# Side-chain recognition between a minibinder and a bacterial cell wall-binding protein

The surface covered by this 90-residue minibinder belonged to a cell wall-binding protein from Gammaproteobacteria. It comprised a helix rich in valine and isoleucine, the loop that followed it, and parts of the neighbouring strands and the charged C-terminus.

Target sequence: MKTYAFATLIASIFLLSGCTGEPSEQDIYTAMNKVVEQTNAIVKSIAGKDVPKDALRELKSVKKHDCVKVSDKSYKCNVTAIVDNEKRTAAVTLVKTDDGWQVVDK

Starting binder sequence: SEEDSRQFEEKMIAAFREAVKMVREAVKDIKDKEEKKKVLDKEQEKFEKEMERLKQDFTKNNPMDENITFLYTALLHFFKLLAEDLLEQN

The binder met this surface mainly with its first and third helices. Helix 1 lay against target Ile42, Val43, Ile46 and Ala47, while helix 3 ran from target Asp105 and Arg88, past Val35 and Thr39, to Pro52 and Ala55. All structures and all effects on binding came from calculation, with none determined by experiment. Each variant was built on and compared with the baseline, the best design up to that point.

1. Arg24Tyr replaced a helix 1 arginine that lay against target Ala47 and hydrogen-bonded to its backbone. The variant was a poorer predicted binder than the starting design and was set aside. It could not be placed reliably on the target, so its contacts were unknown. Arginine is well suited to the exposed carbonyls at the end of a helix, and tyrosine may have been unable to take over that role.

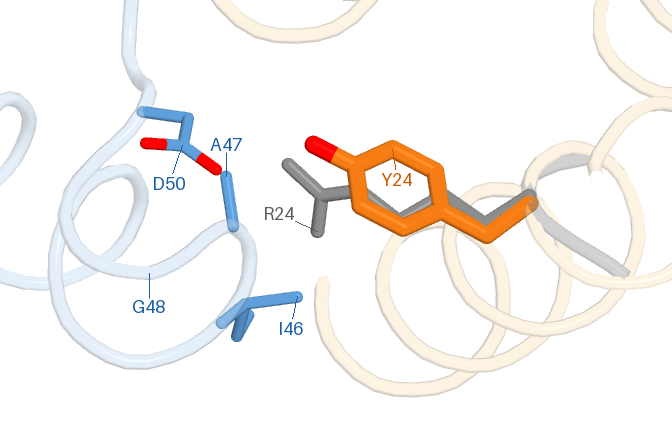
Arg24Tyr laid onto the baseline pose, with the old side chain in gray, the new one in orange, and target Ile46, Ala47, Gly48 and Asp50 in blue. Each close-up shows one of several predicted models, with close polar atoms joined by dashes; a bond that most other predictions lack is treated as absent in the text.

2. Phe16Trp enlarged a helix 1 residue touching target Val43 and Ile46, while Leu81Asn put an amide in place of a helix 3 contact with target Ala55. The calculation disfavored the pair. No dependable model of the complex emerged, and either crowding by the indole or loss of the leucine's nonpolar surface could have been responsible.

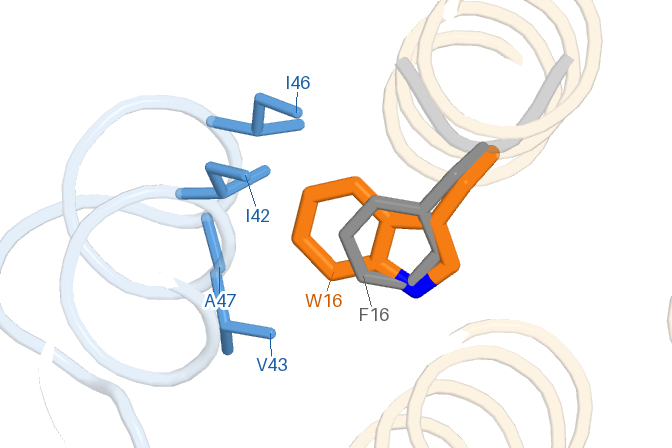
Phe16Trp laid onto the baseline pose beside target Ile42, Val43, Ile46 and Ala47.

3. Arg24Tyr, again removing the partner of target Ala47, was combined with Thr73Lys at a helix 3 position that grazed target Arg57. This variant scored below the baseline, which remained the starting design. Its binding geometry was uncertain. Lysine might have been repelled by the target arginine, but the tyrosine had already been unfavorable alone.

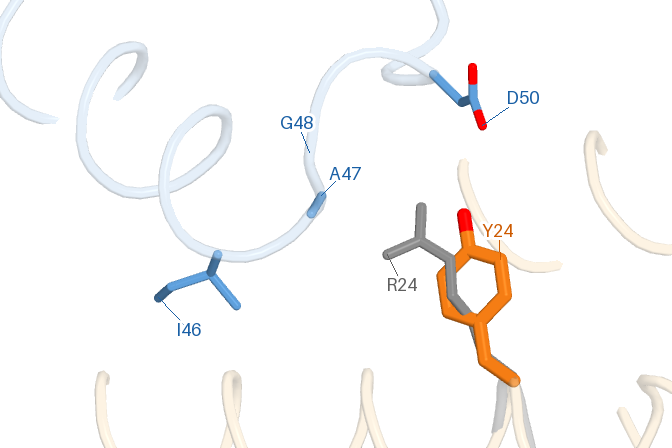
Arg24Tyr from the double variant, superimposed on the baseline pose near target Ile46, Ala47 and Asp50.

4. Phe16Ala removed the aromatic ring that helix 1 presented to target Val43 and Ile46. It was predicted to boost binding greatly, and the variant became the baseline. The alanine retained only a marginal contact with Ile46, but binder Arg17 gained a hydrogen bond to target Ser45, binder Asn67 reached target Val35, and binder Phe70 exchanged Val35 for target Val83. Changes so widely spread suggested that the ring had been too bulky and that its removal let both helices settle.

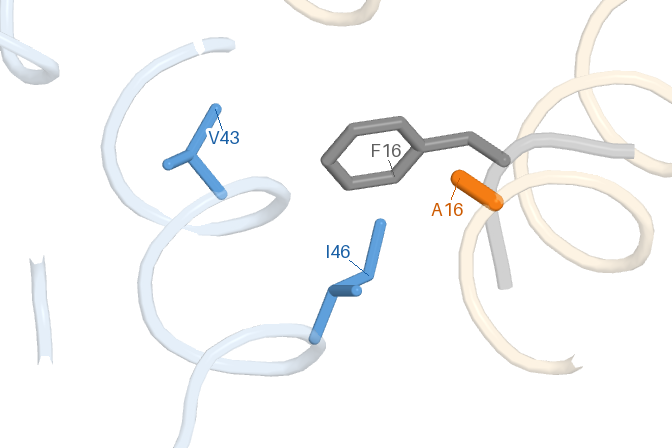
Phe16Ala opposite target Val43 and Ile46.

5. At the beginning of helix 3, Glu66Trp replaced a glutamate that formed a salt bridge with target Arg88. The result was a better predicted binder and was carried forward. The tryptophan nestled among target Met32, Val35, Val36 and Ala90, and its backbone hydrogen-bonded to that of target Ala91. Binder Asp65 also lost its close approach to the like-charged target Asp105. Covering the nonpolar patch between helix and strand was probably worth more than the ion pair.

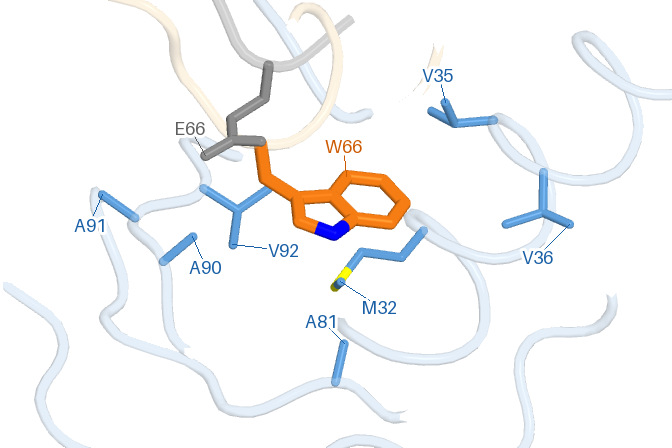
Glu66Trp among target Met32, Val35, Val36, Ala90 and Ala91.

6. Leu82Met altered a helix 3 residue resting on target Pro52. The replacement was predicted to be tolerated, without benefit, and leucine was kept. Methionine only brushed the proline, while binder Thr73 gained a hydrogen bond to target Arg57. Close packing at this spot apparently mattered little, or its loss was offset.

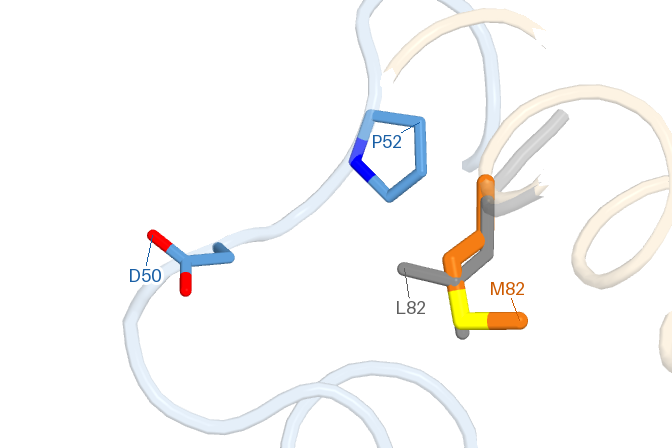
Leu82Met near target Asp50 and Pro52.

7. Trp66Phe reduced the size of the ring lying on target Met32, Val35, Val36 and Ala90. The variant scored level with the baseline, so tryptophan stayed. Phenylalanine kept Met32 and Val35, added target Val92 and Val103, and made its backbone hydrogen bond with target Asp105 instead of Ala91. The patch seemed broad enough to accept either aromatic group.

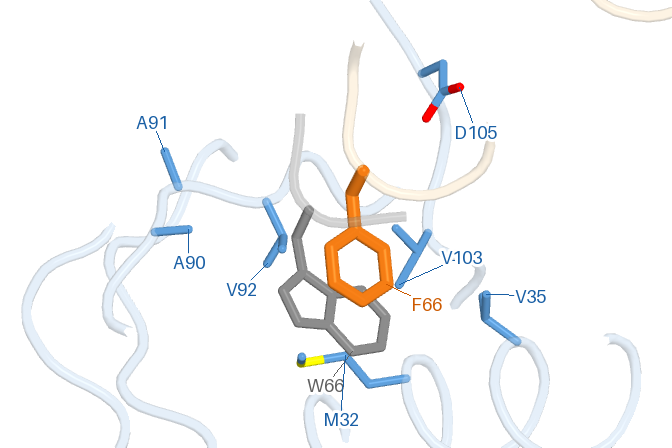
Trp66Phe with target Met32, Val35, Val92, Val103 and Asp105.

8. Ile68His and Thr73Asp changed two helix 3 residues at the fringe of the interface, the first just reaching target Asp105 and the second target Arg57 and Arg88. Predicted binding was essentially unchanged, and neither was retained. The histidine lay against Asp105 and the aspartate formed a salt bridge with Arg88. Binder Trp66, however, lost its contact with target Val36 and its hydrogen bond to target Ala91, which may have cancelled the gains.

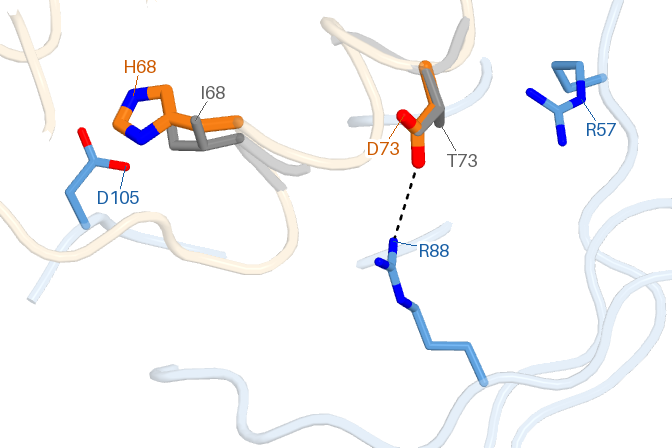
Thr73Asp and Ile68His with target Arg57, Arg88 and Asp105.

9. Glu2Tyr replaced a helix 1 residue touching target Lys106, and Leu81Arg replaced the leucine on target Pro52, Asp54 and Ala55. The calculation neither favored nor disfavored the combination, and the baseline stood. The tyrosine met target Asp105, the arginine kept Asp54 and Ala55, and binder Asp85 hydrogen-bonded to the backbone of target Lys53. The aliphatic stem of arginine plausibly did part of the leucine's work.

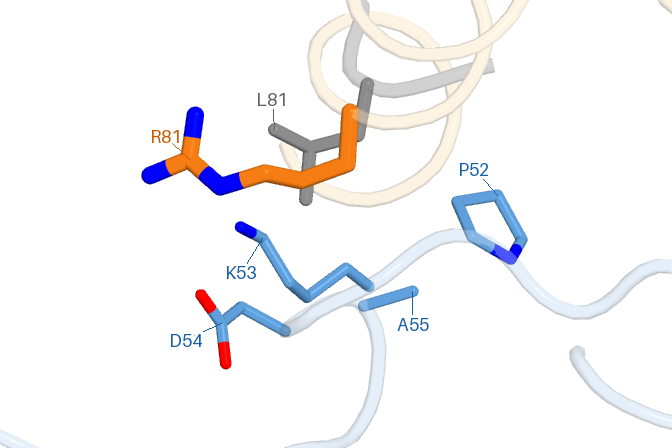
Leu81Arg beside target Pro52, Lys53, Asp54 and Ala55.

10. Phe70Met removed a helix 3 ring seated among target Val36, Thr39, Arg57 and Val83. With it came His77Asp, at a residue that touched target Ala55 and Arg57 and hydrogen-bonded to the backbone of target Asp54. The pair was predicted to be tolerated but offered no advance, and it was dropped. Methionine touched target Val35 and Arg57, and the aspartate formed a salt bridge with Arg57. Better charge pairing may have compensated for reduced packing.

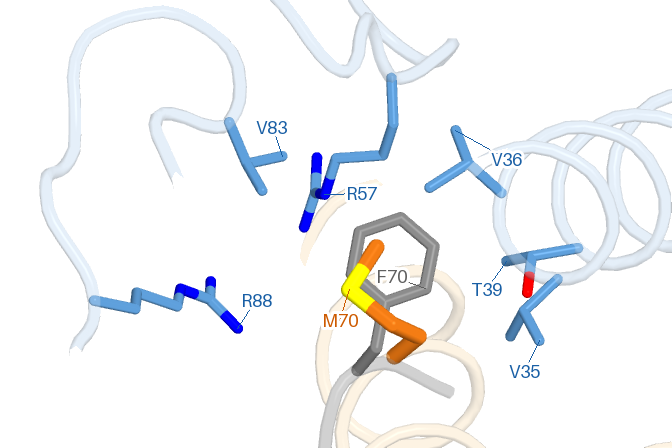
Phe70Met among target Val35, Val36, Thr39, Arg57 and Val83.

11. Ile13Trp enlarged the helix 1 contact with target Ile42, and Phe70Arg introduced a charge where the ring had met target Val36, Thr39, Arg57 and Val83. Together they were predicted to be severely damaging. The tryptophan still lay on Ile42, whereas the arginine lost the ring's packing and stood close to target Arg57 and Arg88. Repulsion combined with lost nonpolar contact was the likeliest cause, although a contribution from the tryptophan could not be excluded.

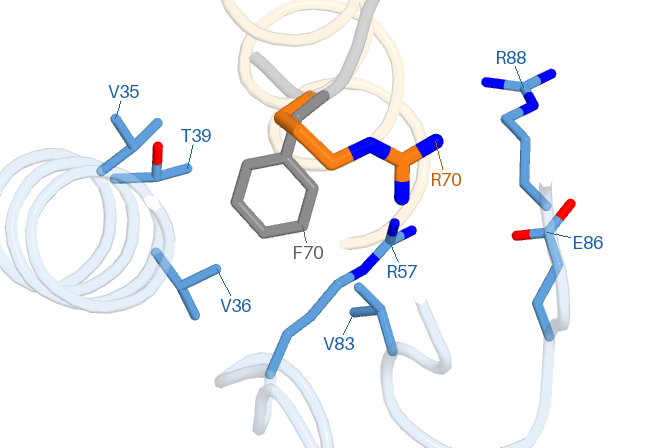
Phe70Arg with target Val36, Thr39, Arg57, Val83 and Arg88.

12. Ala16Asp and Leu82Arg placed charges at two nonpolar binder positions, one in light contact with target Ile46 and the other on target Pro52. The variant scored far below the baseline. Both new side chains merely skimmed Ile46, the contact of position 82 with the proline disappeared, and binder Val20 lost its hold on Ile46. Charged groups are costly to strip of water beside a hydrophobic surface, and either or both may have paid that price.

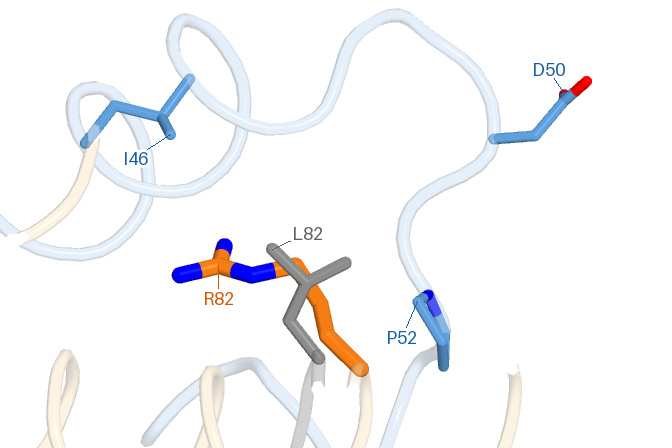
Leu82Arg near target Ile46, Asp50 and Pro52.

13. Ile68Val shortened a binder side chain that scarcely reached target Asp105. It made no appreciable difference to predicted binding and was not adopted. The valine's backbone hydrogen-bonded to Asp105, while binder Asn67 lost its own bond to that residue. The side chain at position 68 probably contributed little.

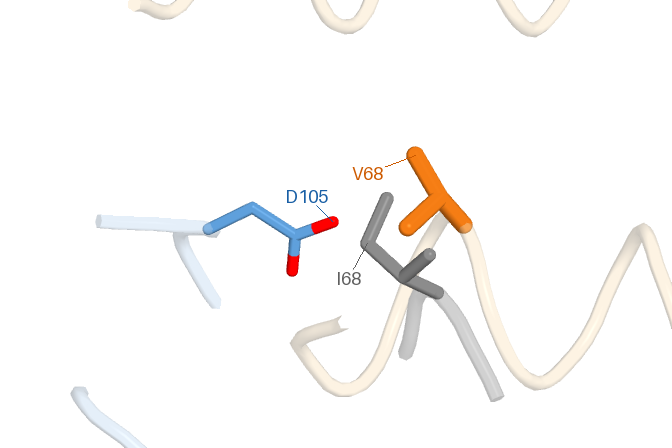
Ile68Val next to target Asp105.

14. Phe78Val cut back a helix 3 residue that spanned target Val43, Ile46, Ala47 and Pro52. The variant was about as good a predicted binder as the baseline, which kept its phenylalanine. Valine touched target Val43 and Ala55, and target Arg57 gained hydrogen bonds from binder Thr73 and the backbone of binder Phe70. These adjustments may have made up for the smaller nonpolar surface.

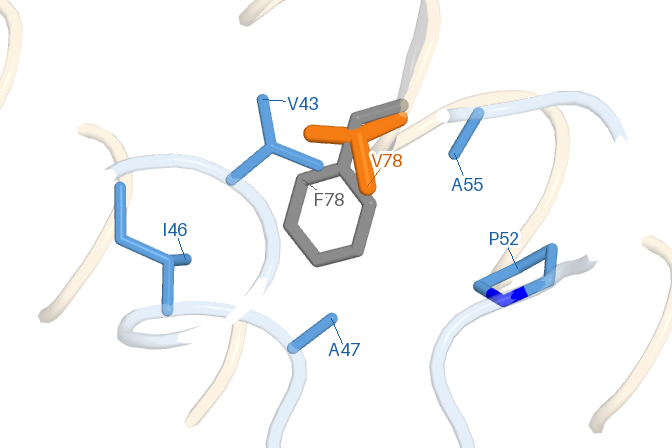
Phe78Val among target Val43, Ile46, Ala47, Pro52 and Ala55.

15. In helix 1, Arg17His replaced a residue that hydrogen-bonded to target Ser45 and leaned on target Ile46. The calculation was indifferent to the change, and arginine remained. Histidine preserved the Ile46 contact without the hydrogen bond, and binder Ala16 rested more fully on the same isoleucine. The bond to serine thus appeared dispensable, as exposed hydrogen bonds often are.

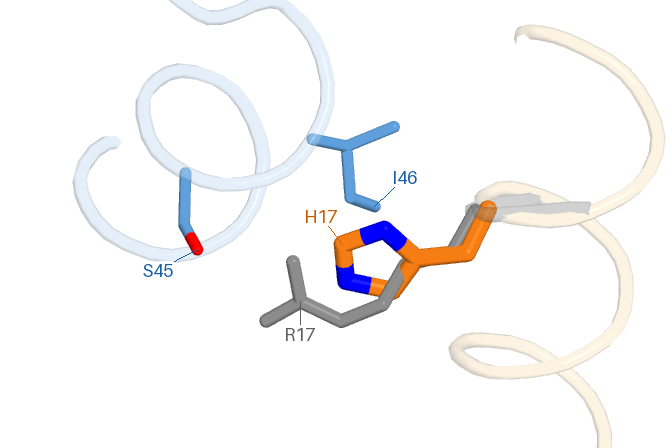
Arg17His beside target Ser45 and Ile46.

16. Phe78Trp put a larger ring at the binder position bordered by target Val43, Ile46, Ala47 and Pro52. It was predicted to diminish binding sharply. The indole kept all of these neighbours but Pro52. Elsewhere, binder Arg24 lost its hydrogen bond to Ala47, and binder Trp66 lost its links to target Val36 and Ala91. Since valine had been tolerated here, excess bulk that disturbed the seating of the binder was the probable explanation.

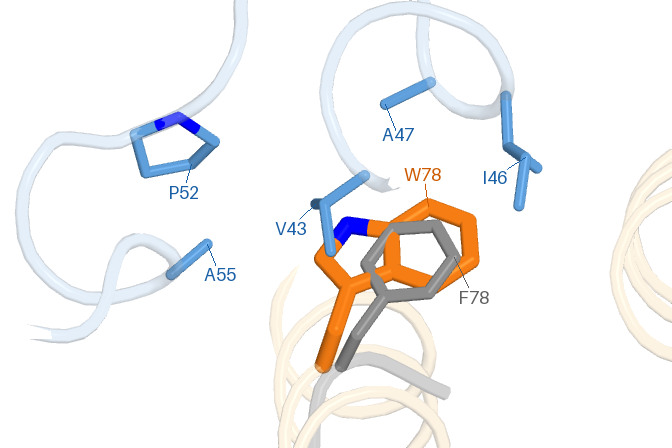
Phe78Trp among target Val43, Ile46, Ala47, Pro52 and Ala55.

17. Asn67Arg replaced a helix 3 residue that touched target Val103 and hydrogen-bonded to target Asp105, and Thr73Glu replaced the threonine at the edge of target Arg57 and Arg88. The pair was predicted to be advantageous and entered the baseline. The new arginine lay along target Val35 and formed a salt bridge with Asp105, while the glutamate formed another with Arg88. Complementary charges probably outweighed the loss of binder Trp66's links to target Val36 and Ala91. Neither replacement was tested alone, and a similar bridge to Arg88 in variant 8 had come with no net gain, so the credit could not be divided.

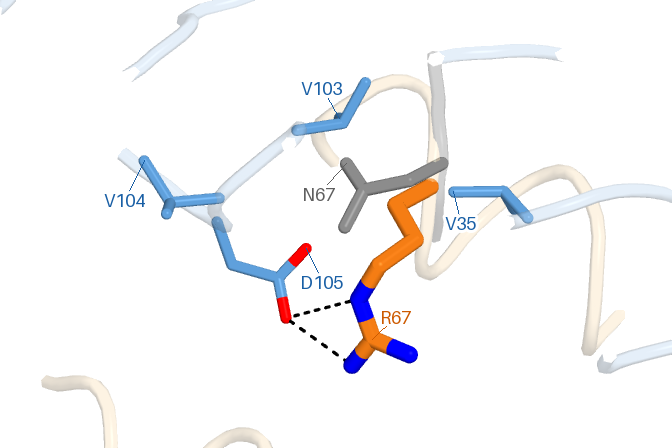
Asn67Arg with target Val35, Val103, Val104 and Asp105.

Variant 17 was the best design overall. It carried Phe16Ala, Glu66Trp, Asn67Arg and Thr73Glu, and it was a far better predicted binder than the starting design.

Final binder sequence: SEEDSRQFEEKMIAAAREAVKMVREAVKDIKDKEEKKKVLDKEQEKFEKEMERLKQDFTKNNPMDWRITFLYEALLHFFKLLAEDLLEQN

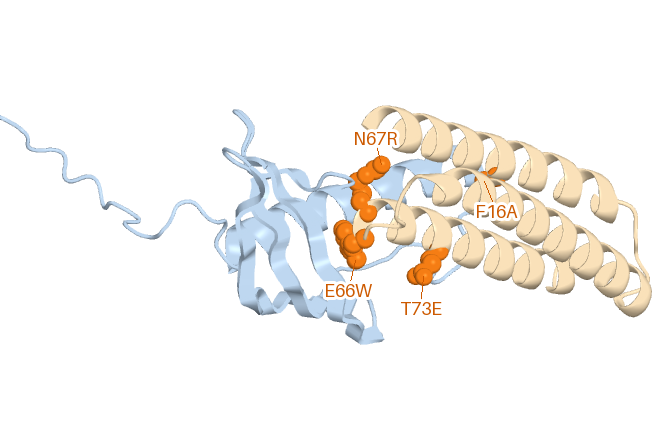
The whole final complex, with the target in pale blue, the binder in pale orange and the side chains that differ from the start as orange spheres.

Against this target, the predictions favored nonpolar side chains sized to the space available. Binder position 16, opposite target Ile46, did best with a small residue, alanine. Position 66 called for an aromatic ring, either tryptophan or phenylalanine, over target Met32 and Val35. Position 78 accepted phenylalanine or valine against target Val43. Binder Ile13, Val20, Phe70, Leu81 and Leu82 completed the hydrophobic face, with methionine tolerated at 82 and, in a paired replacement, at 70.

Around that face, the predictions favored polar groups with specific partners: arginine at binder position 24 for the backbone of target Ala47, and arginine at 67 together with glutamate at 73 for target Asp105 and Arg88. They argued against aromatic bulk at 16, tyrosine at 24 and tryptophan at 78. On the less direct evidence of paired replacements, they also argued against a positive charge at 70, near target Arg57 and Arg88, and against charges at 16 and 82, beside target Ile46.